The target was a reactive intermediate/imine deaminase from Actinomycetes.

Target sequence: MSFTTITTRSAPSPAGAYSQGRRIGPFLQICGQIATDPATGAPLEADAAGQTRRVLEQLEAILGADGAGWDDVLMVRVYLASDDDFDAMDAAYRSVLAEPFPPRTTVTAGLAPGALIEVDALAVHT

Starting minibinder sequence: GLENMKVITPENAAEYDAEKMTLKKYKATEEGPVYVAEDEDGEEYALFAADVAGWAFSADKPDTVDFELKDGTVLAFIYPYVR

This is the structural model for those sequences.
Amino acid sequence: MSFTTITTRSAPSPAGAYSQGRRIGPFLQICGQIATDPATGAPLEADAAGQTRRVLEQLEAILGADGAGWDDVLMVRVYLASDDDFDAMDAAYRSVLAEPFPPRTTVTAGLAPGALIEVDALAVHT
Amino acid sequence: GLENMKVITPENAAEYDAEKMTLKKYKATEEGPVYVAEDEDGEEYALFAADVAGWAFSADKPDTVDFELKDGTVLAFIYPYVR
């Protein structure tokens, strides 16, 4: 099997040495998405709820570029700049995804300046 | 709110030594979103996102992020987390 690079103009261009998505066989890994302008670093939304919805829209666009959707997602990893934003993130997340939810891990981490939330996803084509 | 925080602006930026401040967080306020920096004594400083043209990690200094303000001023903060 060989790797396929997944690219879409409906999600931010990479700001560094990474791909938006990469697939081998049925496995699609999507890079960590943040809601900032890749050219300037400027946050696209002022708060955690807005950034969460924006990030999930970006993930959805990359999934769609490979013919996948949320129902194909096997694992979600959420990185918060601060645990104070957990409730706002979780509420926005529930407004975008539907049951049954994929497994999710949420941790705190140092993120790019202005990013409150970062999310990556692993999908499996069935 | 900005209570207990001094505000860095393009007009007063020269008064501050950003290289001795650590960029800590980004938050919404009634006056707009701000980046919050903290100096060695624990004093907090706000920089409005509206005054920032962009930022990039420093090419020359480890753990440093350069913020370019819209007037061209550059503030180099300590930021040891992400590359």
């Amino acid at each position: 099997m060989s790797f396929t690079t997944i690219t879409t103009r409906s999600a931010p261009s990479p700001a560094g040495a990474y791909s938006q998505g990469r697939r081998i066989g049925p496995f699609l890994q999507i890079c960590g998405q943040i809601a900032t302008d890749p050219a300037t670093g400027a946050p696209l939304e002022a708060d955690a709820a807005g950034q969460t919805r924006r990030v999930l829209e970006q993930l959805e666009a990359i999934l769609g570029a490979d013919g996948a959707g949320w129902d194909d997602v096997l694992m979600v990893r959420v990185y918060l700049a601060s645990d104070d934003d957990f409730d706002a993130m979780d509420a926005a997340y529930r407004s975008v995804l539907a049951e049954p939810f994929p497994p999710r891990t949420t941790v705190t981490a140092g993120l790019a300046p202005g990013a409150l939330i970062e999310v990556d996803a692993l999908a499996v084509h069935t | 709110g900005l209570e207990n925080m001094k505000v860095i602006t393009p007009e007063n930026a020269a008064e501050y030594d950003a290289e001795k401040m650590t960029l800590k967080k980004y938050k919404a306020t009634e006056e707009g979103p701000v980046y919050v920096a903290e100096d060695e004594d624990g004093e907090e400083y706000a920089l409005f996102a509206a005054d920032v043209a962009g930022w990039a990690f420093s090419a020359d200094k480890p753990d440093t992020v350069d913020f370019e303000l819209k007037d061209g001023t550059v503030l180099a903060f300590i930021y040891p987390y992400v590359r």

None of these binders was made or assayed, and every structure and effect on binding described here is a computed prediction.

The first mutant carried F67→L and was compared with the template, meaning the best design so far, which at this point was the starting sequence. F67, on the binder's fifth strand, rested against target P113. The edit was predicted to diminish binding sharply. The mutant could not be placed on the target with confidence, so no contacts could be assigned to L67. Aromatic rings stack well against proline, and leucine, though hydrophobic, probably could not replace that flat face.

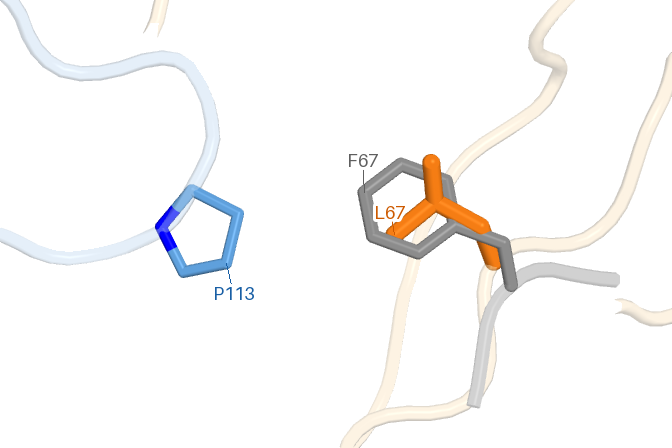
Binder edit F67→L beside target P113, with the old side chain in gray, the new one in orange and target residues in blue. Each close-up shows one of several predicted models, with close polar atoms joined by dashes; some don't hold up in repeat predictions, and the text doesn't count them.

F67→E put a carboxylate in place of the same ring beside target P113. A large loss of affinity was expected, and again no reliable binding arrangement emerged. Burying a charge against a nonpolar proline is costly, but since leucine had also fared badly, the missing ring may have been explanation enough.

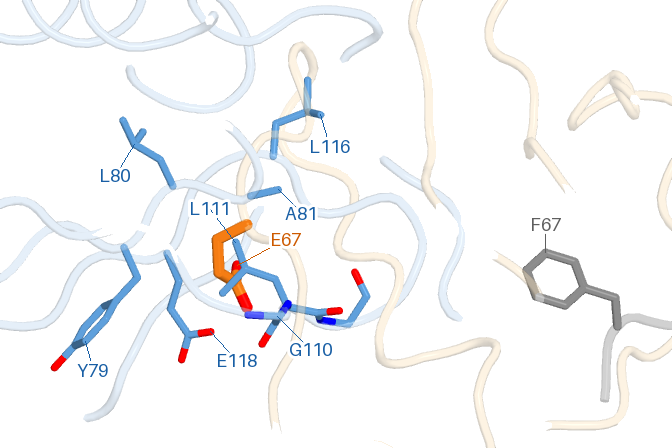
Binder edit F67→E, overlaid on the template's pose, with target Y79, L80, A81, G110, L111, A112, L116 and E118.

The next mutant combined P33→I with Y81→H. P33, on the binder's second strand, touched target A46, while Y81, in the C-terminal loop, lay against target G110. Together the edits were predicted to diminish binding greatly, and the position of the binder became uncertain. Isoleucine lacks proline's backbone constraint, and histidine is smaller and more polar than tyrosine. Either change could have been responsible.

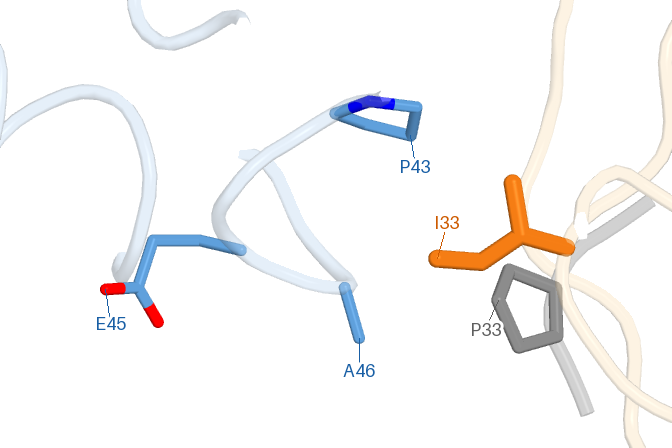
Binder edit P33→I with target P43, E45 and A46.

P33→R and Y81→S altered the same positions, which in the template met target A46 and G110, respectively. Expected affinity fell steeply, and the modelled complex was too doubtful to read contacts from. A long, charged arginine may have been a poor partner for a small alanine, and serine offered little of tyrosine's surface, but the two effects could not be separated.

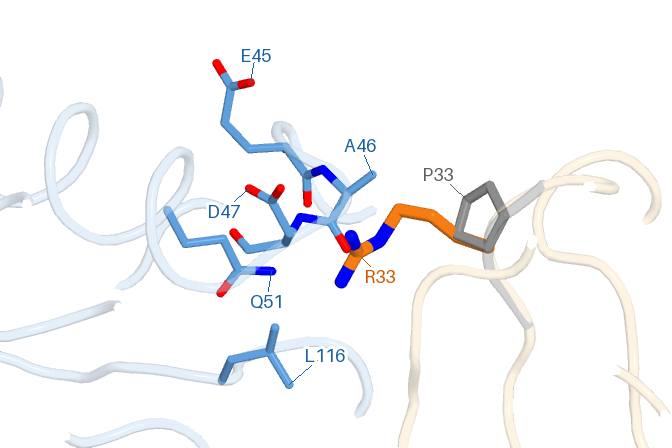
Binder edit P33→R, overlaid on the template's pose, with target E45, A46, D47, Q51 and L116.

Another mutant paired F67→V, at the binder's contact with target P113, with Y81→F, at its contact with target G110. This pair was predicted to diminish binding severely and gave no dependable pose. Y81→F removed only a hydroxyl, whereas F67→V removed a ring whose replacement had already been costly on its own. Valine was therefore the likelier cause, although the hydroxyl was not tested alone.

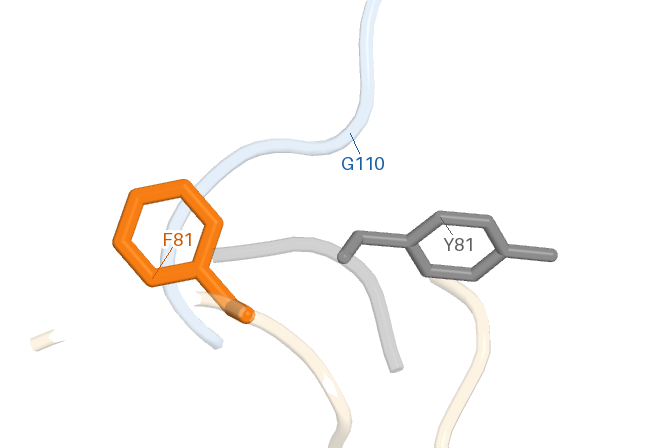
Binder edit Y81→F with target G110.

V82→L lengthened a residue in the binder's C-terminal loop that had no consistent contact with the target. Predicted binding was essentially unchanged, and the edit was not kept. L82 did reach target A112, but a small hydrophobic contact from the end of the chain apparently added little.

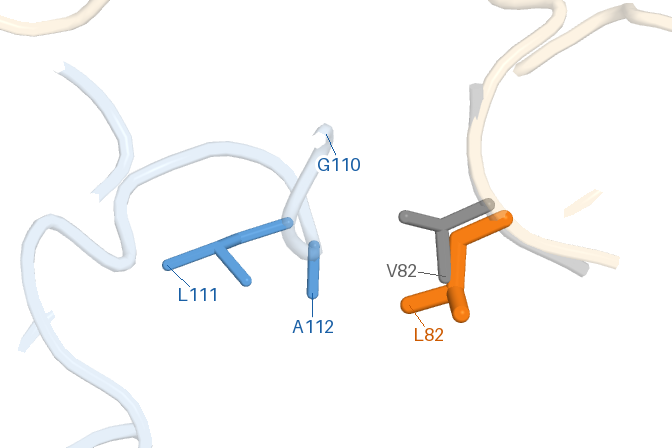
Binder edit V82→L with target G110, L111 and A112.

L23→Y introduced a ring on the binder's first strand, where leucine had leaned on target P113. The edit was expected to reduce affinity and was set aside. Y23 still met P113, and binder Y35 gained a contact with target G114. However, binder F57 lost touch with P113, binder Y79 lost its hydrogen bond to the backbone of target L111, and binder Y81 left target G110. In this sequence, accommodating the larger side chain seemed to cost more than it returned.

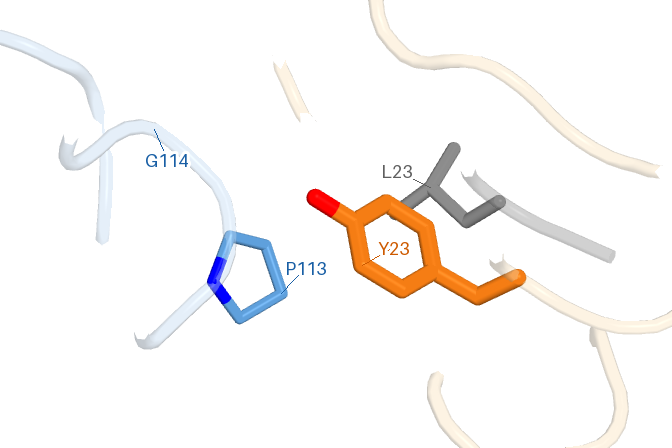
Binder edit L23→Y with target P113 and G114.

The following mutant made two edits on the first strand, L23→W and Y26→F. L23 had touched target P113, and Y26 had lain across target P43, A46, G114 and L116. The combination was predicted to boost binding, and it became the template. W23 stayed on P113, while F26 kept P43, G114 and L116 and exchanged A46 for target A115. Binder F57 and Y79 both lost contact with P113, and Y79 gave up its hydrogen bond to target L111. Tryptophan may have covered the proline more fully, and a ring without a hydroxyl may have suited the largely nonpolar patch at L116, but this comparison could not divide the credit.

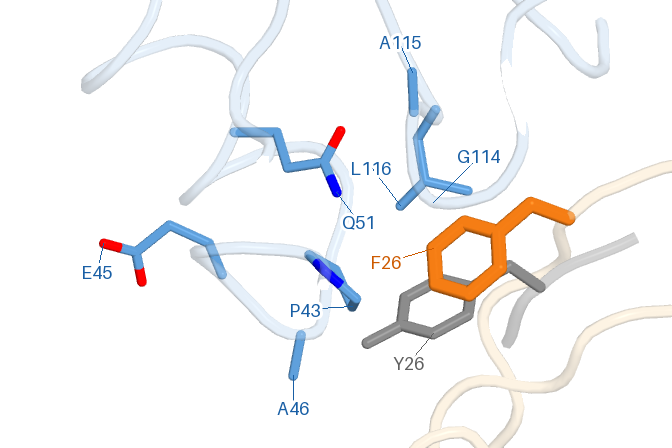
Binder edit Y26→F with target P43, E45, A46, Q51, G114, A115 and L116.

W23→Y then reduced the size of the binder's ring against target P113. It was expected to enhance affinity, and the mutant, carrying Y23 and F26, became the template. Y23 held the proline contact, binder Y79 returned to P113, and binder Y35 picked up target G114. The smaller ring probably let its neighbours close in. This mutant differed from the earlier L23→Y mutant only by Y26→F, so phenylalanine at 26 was what turned a predicted loss into a gain when tyrosine occupied 23.

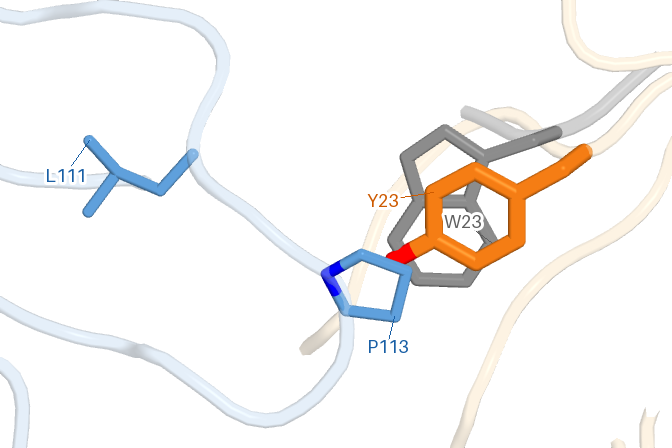
Binder edit W23→Y with target L111 and P113.

F26→M and A53→S were tried together. F26 covered target P43, G114, A115 and L116, while A53, on the binder's fourth strand, only grazed target T40. The pair was predicted to diminish binding and was not carried forward. M26 kept the other contacts but no longer reached A115, and S53 remained at the fringe of T40. A flexible methionine may have filled the patch less well than a rigid ring, though a cost from serine could not be excluded.

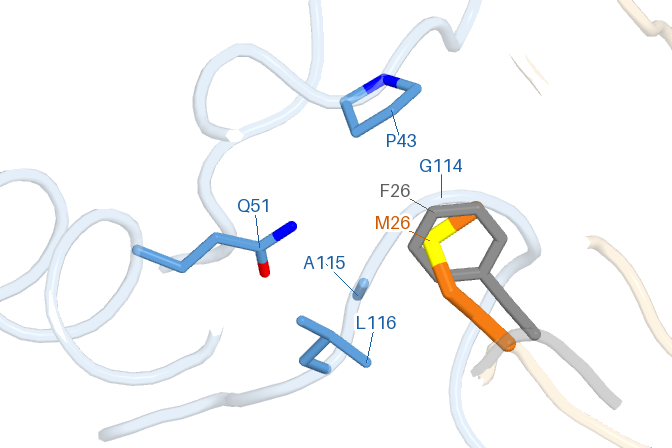
Binder edit F26→M with target P43, Q51, G114, A115 and L116.

F26→L with F67→M exchanged two binder rings for aliphatic side chains, the first over target P43, G114, A115 and L116 and the second against target P113. These edits were expected to reduce affinity substantially. Yet L26 and M67 touched the same target residues as their predecessors, so the pattern of contacts did not explain the loss. A poorer fit without the flat rings was plausible, particularly given the earlier results at 67.

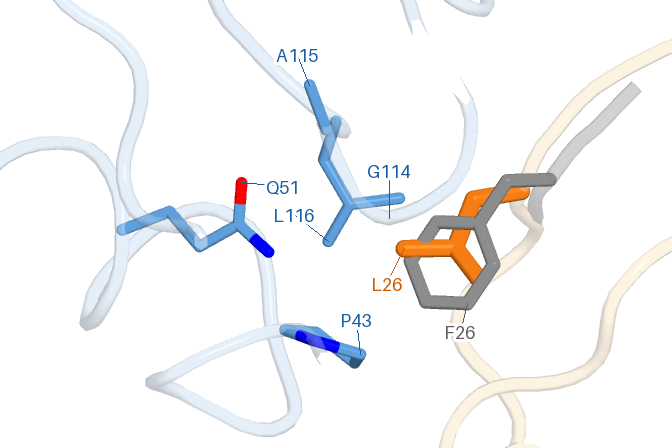
Binder edit F26→L with target P43, Q51, G114, A115 and L116.

The next mutant carried Y35→A and F67→L. Y35, on the binder's second strand, lay against target P113 and G114, and F67 also met P113. Predicted binding dropped sharply, and the binder had no trustworthy placement. Removing both rings presumably stripped much of the proline's cover. Because F67→L alone had been so damaging in the starting design, this said little about Y35 itself.

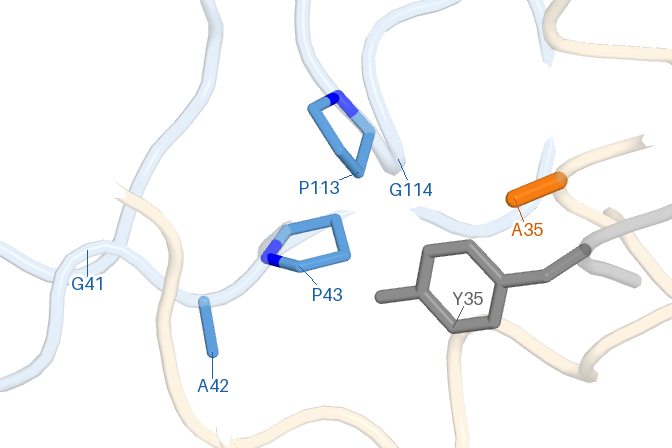
Binder edit Y35→A with target G41, A42, P43, P113 and G114.

Y23→F removed only the hydroxyl from the binder's first-strand ring on target P113. This was predicted to diminish binding, and tyrosine was retained. F23 still touched the proline, and no hydrogen bond to the target had been identified for Y23 in the template, leaving the loss unexplained by contacts. The hydroxyl may have helped orient the ring or suited a partly exposed position.

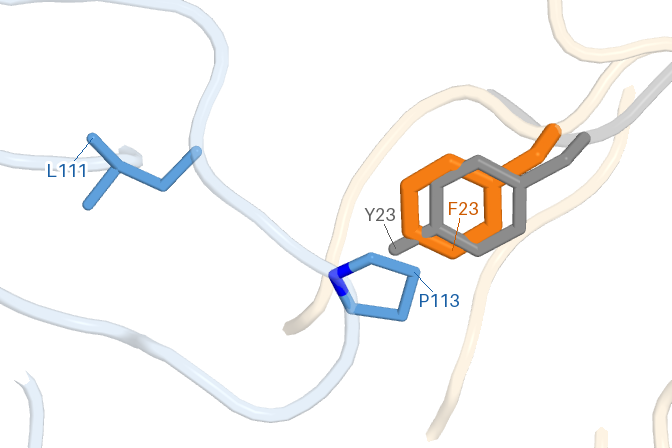
Binder edit Y23→F with target L111 and P113.

Y23→F was then combined with Y35→R, changing binder residues that both touched target P113, with Y35 also meeting target G114. The mutant was expected to reduce affinity greatly, and its binding geometry was unresolved. As Y23→F alone had caused a smaller predicted loss, arginine appeared to add damage of its own, perhaps by putting a flexible, charged side chain where a ring had lain against the target's loop.

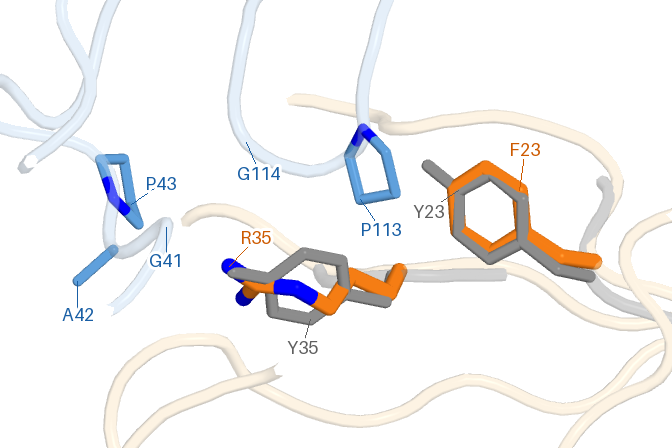
Binder edits Y35→R and Y23→F, overlaid on the template's pose, with target G41, A42, P43, P113 and G114.

F67→G removed the entire side chain from this binder contact with target P113. The edit was predicted to diminish binding drastically. G67 made no lasting contact, and other binder residues found new partners: V65 met target P113, F57 met target A112, and Y79 met target L111. Meanwhile, binder F26, P33 and A49 lost target A115, A46 and P43, respectively. The interface seemed to adjust around the cavity at the expense of its other side, and glycine may also have loosened the strand.

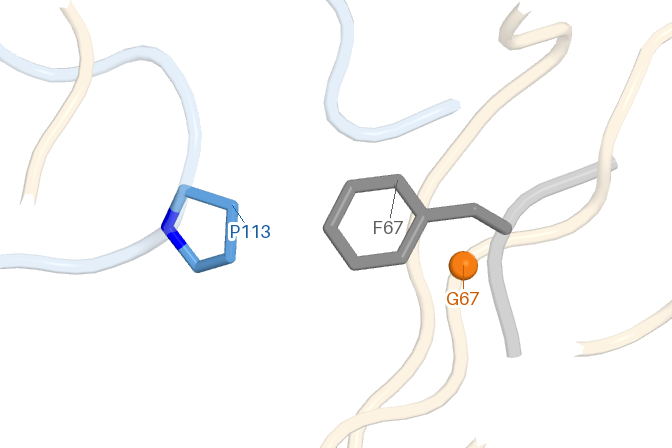
Binder edit F67→G with target P113.

P33→E and Y79→R placed charges where the binder's proline had touched target A46 and its loop tyrosine had touched target P113. A large reduction in affinity was expected, and the template stood. The binder shifted, leaving E33 only brushing A46 and R79 without a stable contact. Binder Y23 gained a hydrogen bond to the backbone of target G114, binder F26 reached target A46, and binder P80 reached target G110. In exchange, binder F26, Y35 and A49 lost target A115, G114 and P43, respectively. Charged side chains probably suited these nonpolar partners poorly, though neither edit was isolated.

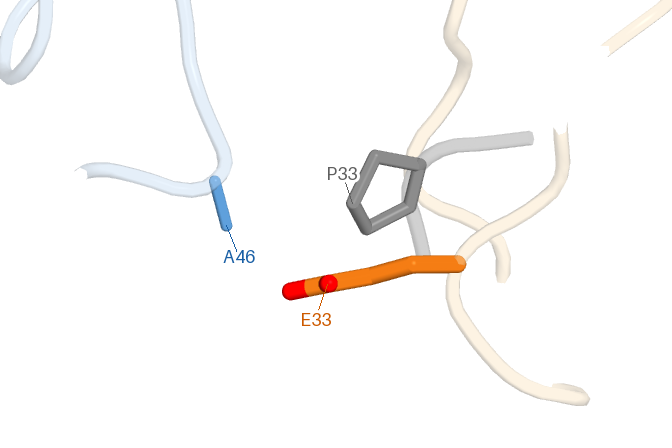
Binder edit P33→E with target A46.

The best design overall was the mutant produced by W23→Y, which differed from the start by L23→Y and Y26→F. Together these edits were predicted to boost binding greatly, and the interface was modelled with confidence.

Final minibinder sequence: GLENMKVITPENAAEYDAEKMTYKKFKATEEGPVYVAEDEDGEEYALFAADVAGWAFSADKPDTVDFELKDGTVLAFIYPYVR

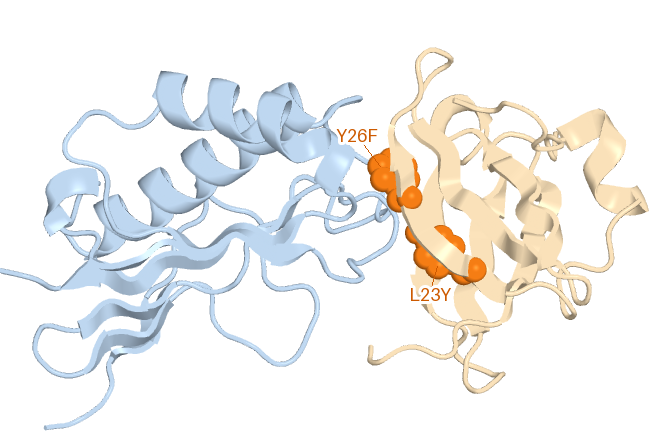
The whole final complex, with the target in pale blue, the binder in pale orange and the side chains changed from the start as orange spheres.

Overall, the predictions favored a binder that surrounded target P113 with aromatic side chains, here Y23, Y35, W55, F67 and Y79. Phenylalanine at binder position 67 had the firmest support, since every mutant replacing it had far weaker predicted binding. Tyrosine was preferred at 23 over tryptophan or phenylalanine with F26 present, but was worse than leucine alongside Y26. Binder position 26 favored phenylalanine, spread over target P43, G114, A115 and L116.

Binder W55 was never edited, but it appeared to anchor the interface. It formed a backbone-to-backbone hydrogen bond with target T40, hydrogen bonded to the backbones of target G41 and P113, and lay against target G41, A112 and P113. Small nonpolar binder residues completed the site, with P33 on target A46 and A49 on target P43. The case for keeping binder P33, Y35 and Y79 rested on paired edits and was less certain. The predictions argued against trading the interface rings for aliphatic or tiny side chains and against placing charges on these nonpolar contacts, and they gave no reward for extra reach from binder position 82.